The target is a bacterial carrier domain-containing protein, with this sequence: MITERLKKVILGELNLDDYYFQDSTTANLVPGWDSLKHIAILASIEKEYGIRFKSLEVIRLKNLGQLQELVARKVEEESERKGE

The starting binder is an antibody Fv, with these heavy-chain and light-chain sequences: VH: EVQLLESGGGLVQPGGSLRLSCAASGFTIRSYEMSWVRQAPGKGLEWVSSIFDGNGATYYADSVKGRFTISRDNSKNTLYLQMNSLRAEDTAVYYCARIIIFKKGQKSGTDVWGQGTTVTVSS VL: QAVLTQPASLSASPGASASLTCTLRSGISVGDVSIYWYQQKPGSPPQYLLRYYSDSKKQQGSGVPSRFSGSKDASANAGILLISGLQSEDEADYYCMIRVNIALVFGGGTKLTVL

This is the structural model for those sequences.
């Protein structure tokens, strides 16, 4: 399930007031989400959460549910790294 | 003045085909999400199909997927719905619509709907 | 279960208020969606009335009187269209709509009668 935190980052980059996302939503279903915005959205997510994506992780994403799962995993990895 | 005008409705037998047209004036259709919405006699509104303003991706209700194709011709500022393998349950008034989506900070806006074109599928 | 449920009919007197509900099925929270409202008179296409997401994220349709307003009842998981100062010309069918991903999902409609 897409969190409100992730939704806010995406909507902010797209300059949208509101859009209802589902886990199955793909980027091409969201108004204004082209290749350049895709890059900007991912960068904004990295900044918001303090994480970094690997290129292969991004290429393999199929929908927003997978993006949310990836964000959650990267946050957990970052928390574990800092605890070392 | 912003307007949408549908045409191409008519009487057709089950299994037949029709192509609906929606001529737009007062705005550029490629810049907006455009939709077809139908209404069976005495029934409510049912979304049929949309084409998005971005990459032009097309989407369909499950009830019409594989039988109907939405398209647009940006040079003619016209939206189309190709309807194949028509069934009695496709009988409806078909509306062309520009459905609003609000940008951040946008304080007003509106949809645009055509007057509709009637499709009757009957043996 | 239908995604959006509206009562089939509602009656109210001229000058009174009518409160039209649009209840979402379980699994979709009313707090997460914009509720769009449409008016349709016999023989005419639907007319967009307003969108309501929250008090800070709402828009009135062009030319739609301010006596039409939107709200939500979170405890009922419902959007609400309030029509105050009812006039005879408000007699119409009213549809709610939400966007579920790319799909536009309409309620079954409420026939409002102004007695």
């Amino acid at each position: 399930m897409i969190t409100e935190r992730l939704k806010k980052v995406i909507l902010g980059e797209l300059n949208l007031d509101d859009y209802y996302f589902q886990d199955s939503t793909t980027a091409n279903l969201v108004p204004g989400w082209d290749s350049l915005k895709h890059i900007a959205i991912l960068a904004s997510i990295e900044k918001e959460y303090g994480i970094r994506f690997k290129s292969l992780e991004v290429i393999r994403l199929k929908n927003l549910g997978q993006l949310q799962e990836l964000v959650a995993r990267k946050v957990e990895e970052e928390s574990e790294r800092k605890g070392e | 003045e912003v307007q949408l005008l549908e045409s191409g409705g008519g009487l057709v037998q089950p299994g037949g085909s029709l192509r609906l047209s929606c001529a737009a004036s007062g705005f550029t259709i490629r810049s907006y999400e455009m939709s077809w919405v139908r209404q069976a006699p005495g029934k409510g509104l049912e979304w049929v199909s949309s084409i998005f303003d971005g990459n032009g991706a097309t989407y369909y209700a499950d009830s019409v997927k594989g039988r109907f194709t939405i398209s647009r011709d940006n040079s003619k500022n016209t939206l189309y719905l190709q309807m194949n393998s028509l069934r009695a349950e496709d009988t409806a008034v078909y509306y062309c619509a520009r459905i609003i989506i609000f940008k951040k900070g946008q304080k007003s806006g509106t949809d645009v709907w055509g007057q509709g074109t009637t499709v009757t599928v009957s043996s | 279960q239908a995604v959006l449920t509206q009562p089939a009919s509602l009656s109210a007197s001229p000058g009174a208020s009518a409160s039209l509900t649009c209840t979402l099925r379980s699994g979709i929270s009313v707090g997460d969606v914009s509720i769009y409202w449409y008016q349709q008179k016999p023989g005419s296409p639907p007319q967009y009335l307003l969108r309501y997401y929250s008090d800070s994220k709402k828009q009135q349709g062009s030319g739609v009187p301010s006596r039409f307003s939107g709200s939500k009842d979170a405890s009922a998981n419902a959007g609400i269209l309030l029509i105050s100062g009812l006039q005879s010309e408000d007699e119409a069918d009213y549809y709610c709509m939400i966007r579920v991903n790319i799909a536009l999902v309409f309620g079954g409609g409420t026939k409002l009668t102004v007695l």

Numbering is sequential along each chain. The site centers on the target's loop residues N15 to Y20, where acidic D17 and D18 sit beside aromatic Y19 and Y20. It extends to Q22, T25, V30 and P31, and to helical residues including E4, N28 and L29. All structures and binding outcomes here are computed, not measured. Each design is compared with the baseline, the best design so far, which is initially the starting Fv.

On this prediction, light-chain S34R, in CDR-L1, would make binding weaker. The serine hydrogen-bonds to target D18, while the variant has no reliable pose. Arginine complements aspartate in charge, but may be too long for a space that suits serine.

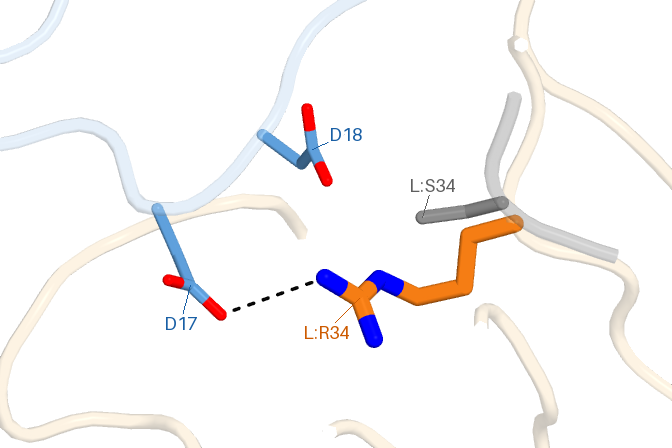
Light-chain S34R, with the old side chain in gray, the new one in orange and target D17 and D18 in blue. These views use one predicted model apiece and draw its polar contacts as dashes; the discussion ignores those that don't recur across predictions.

Binding is modelled for light-chain N101H, in CDR-L3, and the change hurts it. The asparagine hydrogen-bonds to target T25, rests against T25 and L29, and bonds to Y19 through its own backbone. Histidine's placement is uncertain, but its ring may not reproduce the amide's geometry.

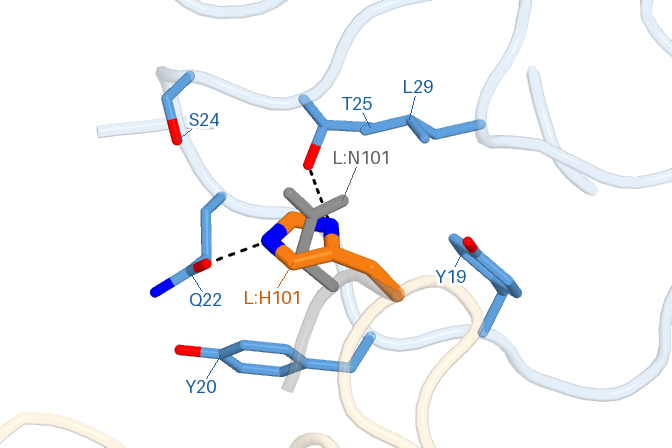
Light-chain N101H with target Y19, Q22, T25 and L29.

The predicted outcome of light-chain I102W, also in CDR-L3, is a loss of binding. Isoleucine makes a hydrophobic contact with target L29. Tryptophan is plausibly too bulky here, though no dependable structure shows this.

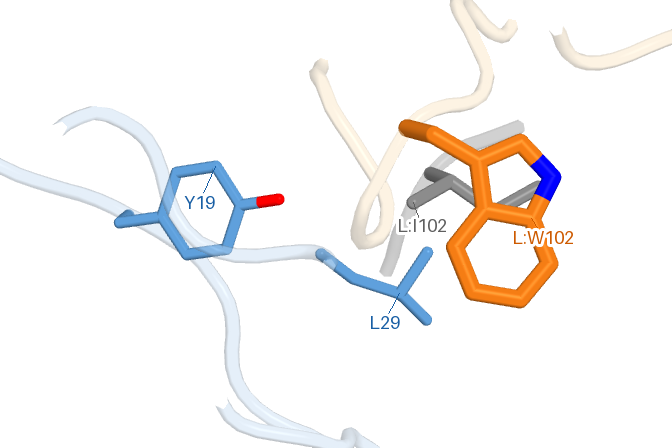
Light-chain I102W beside target Y19 and L29.

The computed binding call for light-chain R51Y, a framework change, is a loss. Arginine forms salt bridges with target D17 and D18. The variant's contacts are unresolved, but a neutral tyrosine cannot supply that charge pairing, which probably accounts for the loss.

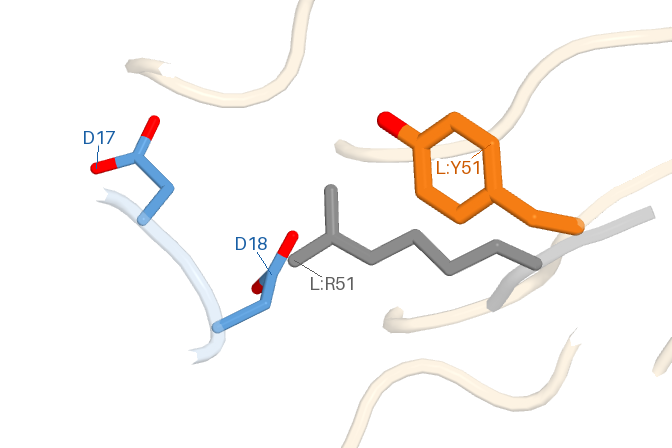
Light-chain R51Y with target D17 and D18.

Heavy-chain D53S/I101P with light-chain N101I is predicted to weaken binding. In the baseline, heavy-chain D53 in CDR-H2 has no steady partner, while I101 in CDR-H3 lies against target Y19 and P31. Proline could distort CDR-H3, and the light-chain isoleucine lacks the amide for bonding to target T25. The new pose is uncertain, and no single change can be blamed.

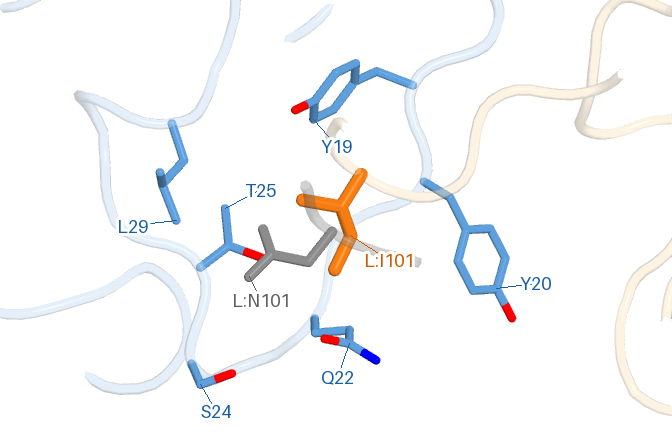
Light-chain N101I among target Y19, Q22, T25 and L29.

When modelled, heavy-chain K103H, in CDR-H3, hurts binding. The lysine only grazes target N15, L16 and D17, and the variant cannot be placed reliably. These contacts do not explain the loss.

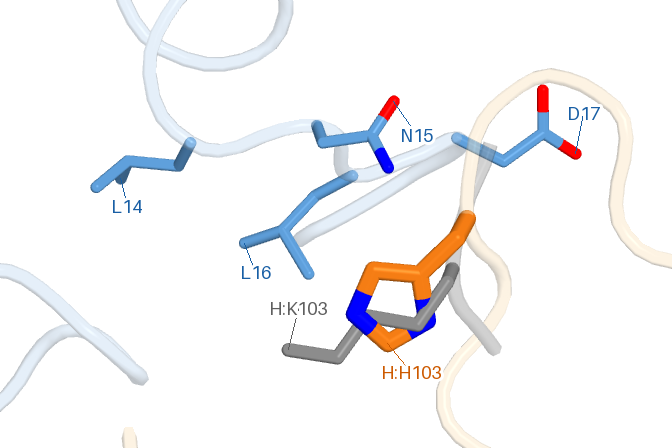
Heavy-chain K103H near target N15, L16 and D17.

The expected outcome of light-chain K57N, in CDR-L2, is a loss of binding. Lysine lies against target D17 and hydrogen-bonds to its backbone. Where asparagine would sit is unclear, but it may be too short to reach, and it removes a positive charge beside an acidic loop.

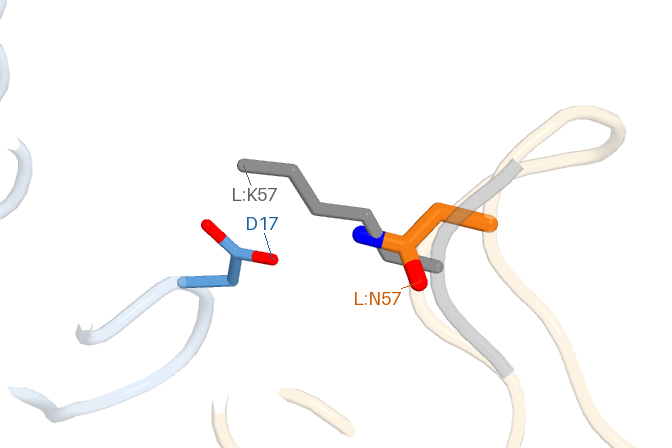
Light-chain K57N beside target D17.

For heavy-chain N55H/F102M with light-chain S34K, the computed call is a loss. Heavy-chain N55 in CDR-H2 brushes target N28, and F102 in CDR-H3 pairs backbone to backbone with target D17, a bond methionine could in principle keep. The light-chain change again puts a long side chain in place of the serine that bonds to target D18. No trustworthy pose emerges, and the effects cannot be separated.

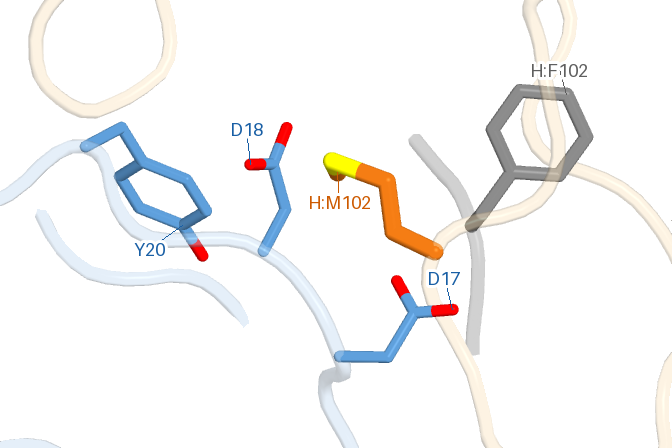
Heavy-chain F102M with target D17, D18 and Y20.

On this prediction, light-chain D32Y/S34K/V100Q would make binding weaker. D32 in CDR-L1 touches target Y20 and sits near the like charge of target E4, while V100 in CDR-L3 rests on target Y20 and Q22. The new contacts are unknown. Any relief from removing the acid may be outweighed by losing the small serine or the nonpolar valine.

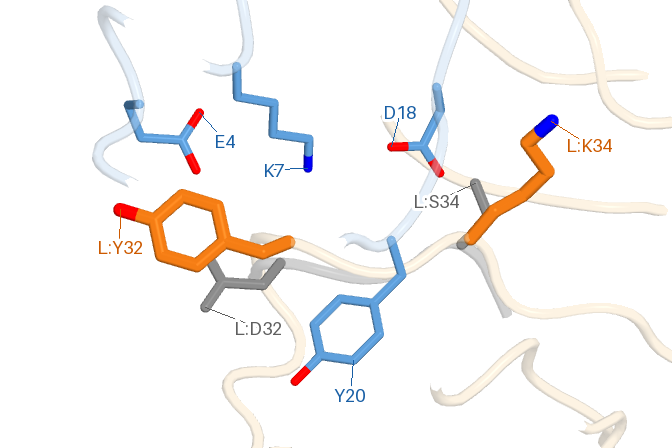
Light-chain D32Y/S34K, laid onto the baseline's pose, with target E4, K7, D18 and Y20.

Binding is computed for heavy-chain K103Y/K104R with light-chain V100I, and the combination hurts it. Heavy-chain K104 in CDR-H3 leans on target N15 and shares a backbone hydrogen bond with it, whereas K103 is peripheral. Arginine keeps the charge, and isoleucine keeps the nonpolar character facing target Y20 and Q22. All three changes add bulk, a possible cause that the uncertain pose cannot confirm.

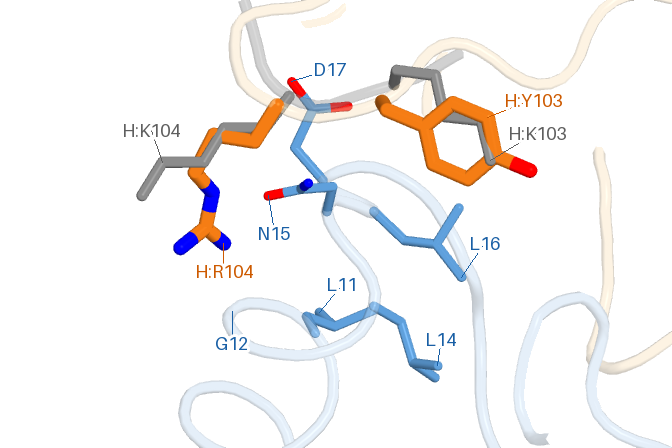
Heavy-chain K103Y/K104R near target N15, L16 and D17.

The modelled outcome of light-chain R99K, in CDR-L3, is a loss of binding. Arginine lies against target Y19, and the lysine variant finds no convincing pose. Since the charge is preserved, arginine's reach or its flat guanidinium group, well suited to aromatic rings, may be what matters.

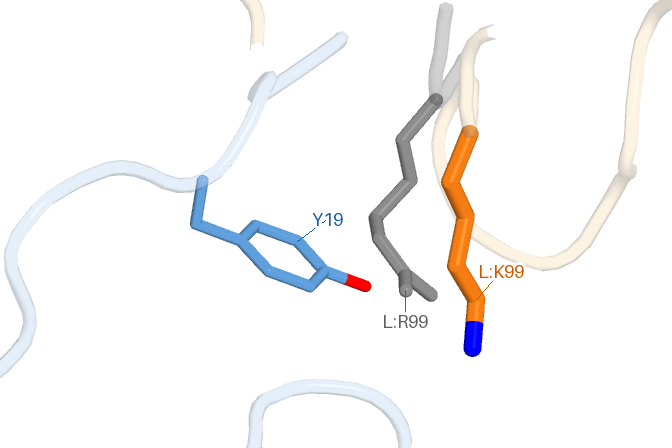
Light-chain R99K beside target Y19.

The predicted binding call for heavy-chain E33V, in CDR-H1, is a large gain. Neither glutamate nor valine touches the target consistently, so the contacts do not explain it. Removing a negative charge may ease the approach to an acidic site, or valine may better support the neighboring loops. This design becomes the baseline.

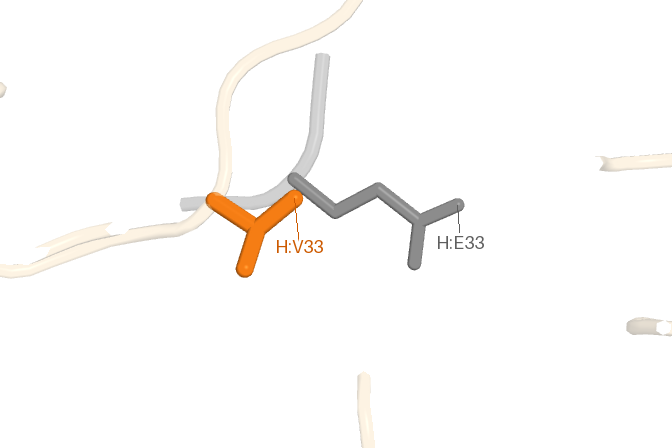
Heavy-chain E33V, with no target residue close enough to draw.

Made on this baseline, light-chain R51Y is predicted to make binding much weaker. Here the arginine presses against target D17 and forms a salt bridge with it, and the tyrosine variant again lacks a reliable pose. A loss in both backgrounds suggests that this framework charge is an anchor.

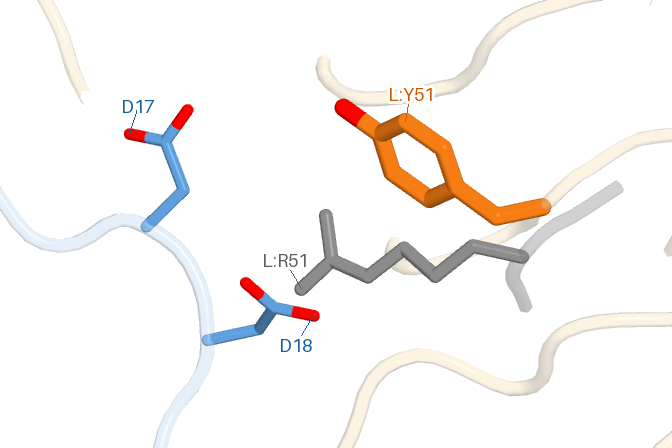
Light-chain R51Y next to target D17 and D18.

Heavy-chain K104E with light-chain Y53N/I102V hurts modelled binding badly. In the baseline, heavy-chain K104 bonds to the backbone of target N15 and touches N15 and L16. Light-chain Y53 in CDR-L2 rests on target D18, and the backbone of light-chain I102 bonds to target Y19. The variant's pose is unresolved. An acid near the acidic loop and two smaller side chains could each contribute.

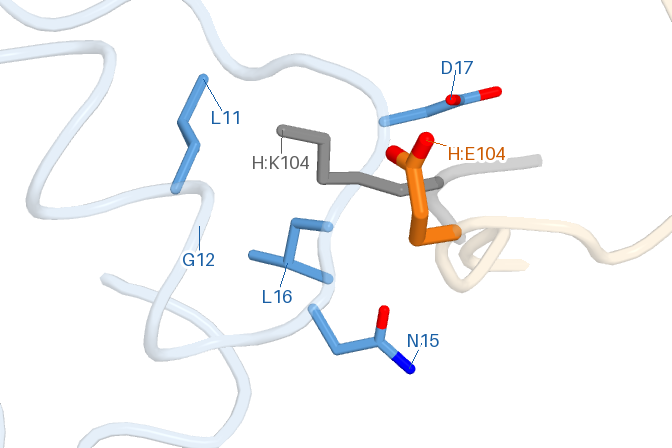
Heavy-chain K104E near target N15, L16 and D17.

The predicted outcome of heavy-chain Y59H, in CDR-H2, is a gain in binding. Tyrosine hydrogen-bonds to the backbone of target N28 and sits against L29, and histidine does the same. The smaller ring may fit more comfortably, but the contacts show no reason for the gain. The change joins E33V in the baseline.

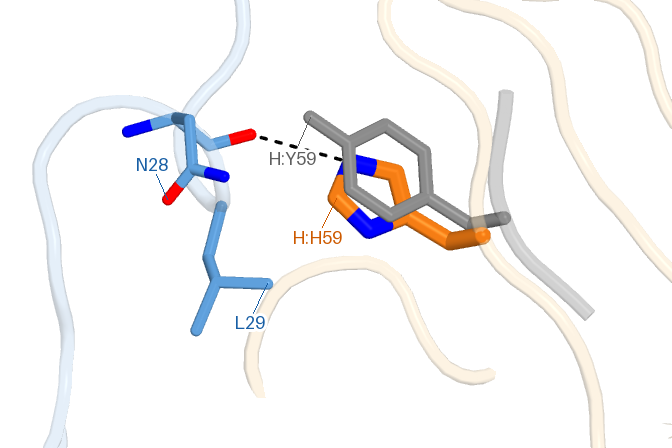
Heavy-chain Y59H with target N28 and L29.

The computed call for heavy-chain F52N/D53L with light-chain D32K is a gain. Light-chain K32 keeps the contact with target Y20 and turns a like-charge pairing with target E4 into a salt bridge. In CDR-H2, heavy-chain N52 trades phenylalanine's packing against target L29, V30 and P31 for a hydrogen bond to the backbone of target N28. Heavy-chain D53 skims target P31 and G32, while L53 has no lasting contact.

The neighbors adjust too. Heavy-chain N55 and A57 now rest on target N28, and N55 gains a bond to its backbone as heavy-chain H59 loses one. Both the charge match and the rearranged bonding are plausible causes, though neither is isolated. All three changes enter the baseline.

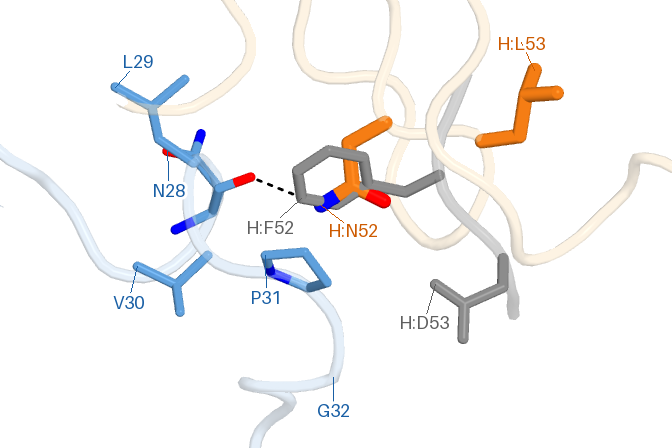
Heavy-chain F52N/D53L with target N28, L29, V30 and P31.

On this prediction, heavy-chain I101L/K104N with light-chain R51H would make binding much weaker. Leucine reshapes the side chain resting on target Y19, asparagine shortens the one along target N15 and L16, and a mostly neutral histidine replaces the salt-bridge partner of target D17. The variant cannot be placed with confidence. The result fits the earlier losses on replacing that arginine, although the heavy-chain changes may share the cost.

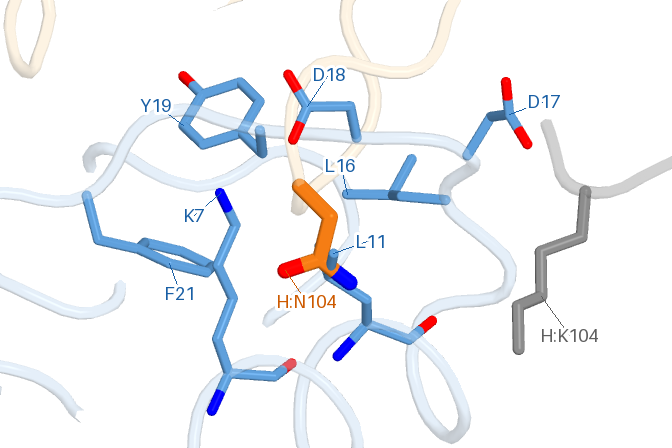
Heavy-chain K104N, laid onto the baseline's pose, with target residues including L16, D17, D18 and Y19.

The best design overall carries heavy-chain E33V/F52N/D53L/Y59H and light-chain D32K, and is predicted to bind far better than the start. Its modelled interface is confident, and its sequence is: VH: EVQLLESGGGLVQPGGSLRLSCAASGFTIRSYVMSWVRQAPGKGLEWVSSINLGNGATHYADSVKGRFTISRDNSKNTLYLQMNSLRAEDTAVYYCARIIIFKKGQKSGTDVWGQGTTVTVSS VL: QAVLTQPASLSASPGASASLTCTLRSGISVGKVSIYWYQQKPGSPPQYLLRYYSDSKKQQGSGVPSRFSGSKDASANAGILLISGLQSEDEADYYCMIRVNIALVFGGGTKLTVL

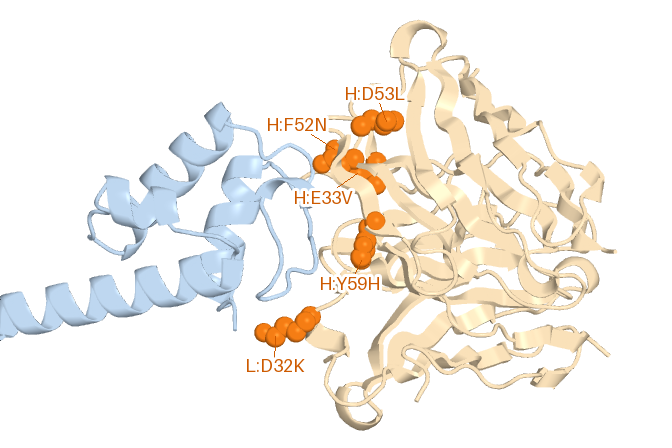
The final complex, with the target in pale blue, the binder in pale orange and the side chains that differ from the start as orange spheres.

The predictions favor a binder that meets target D17 and D18 with positive light-chain R51 and K57 and a small hydrogen-bonding S34, with aromatic Y53 alongside. Target Y19 and Y20 are covered by light-chain R99, preferred over lysine, and by nonpolar heavy-chain I101 and light-chain V33 and V100. Target T25 and L29 suit the amide of light-chain N101 and the moderate bulk of I102, while heavy-chain F102 and K104 hold target D17 and N15 through backbone bonds.

Around that core, the predictions favor valine over glutamate at heavy-chain 33 and histidine over tyrosine at heavy-chain 59. They also favor, as a set, a light-chain lysine at 32 facing target E4, a heavy-chain asparagine at 52 facing target N28, and a heavy-chain leucine at 53. They argue against removing the positive charges beside target D17, placing long basic residues at light-chain 34, or putting bulky rings at light-chain 101 and 102.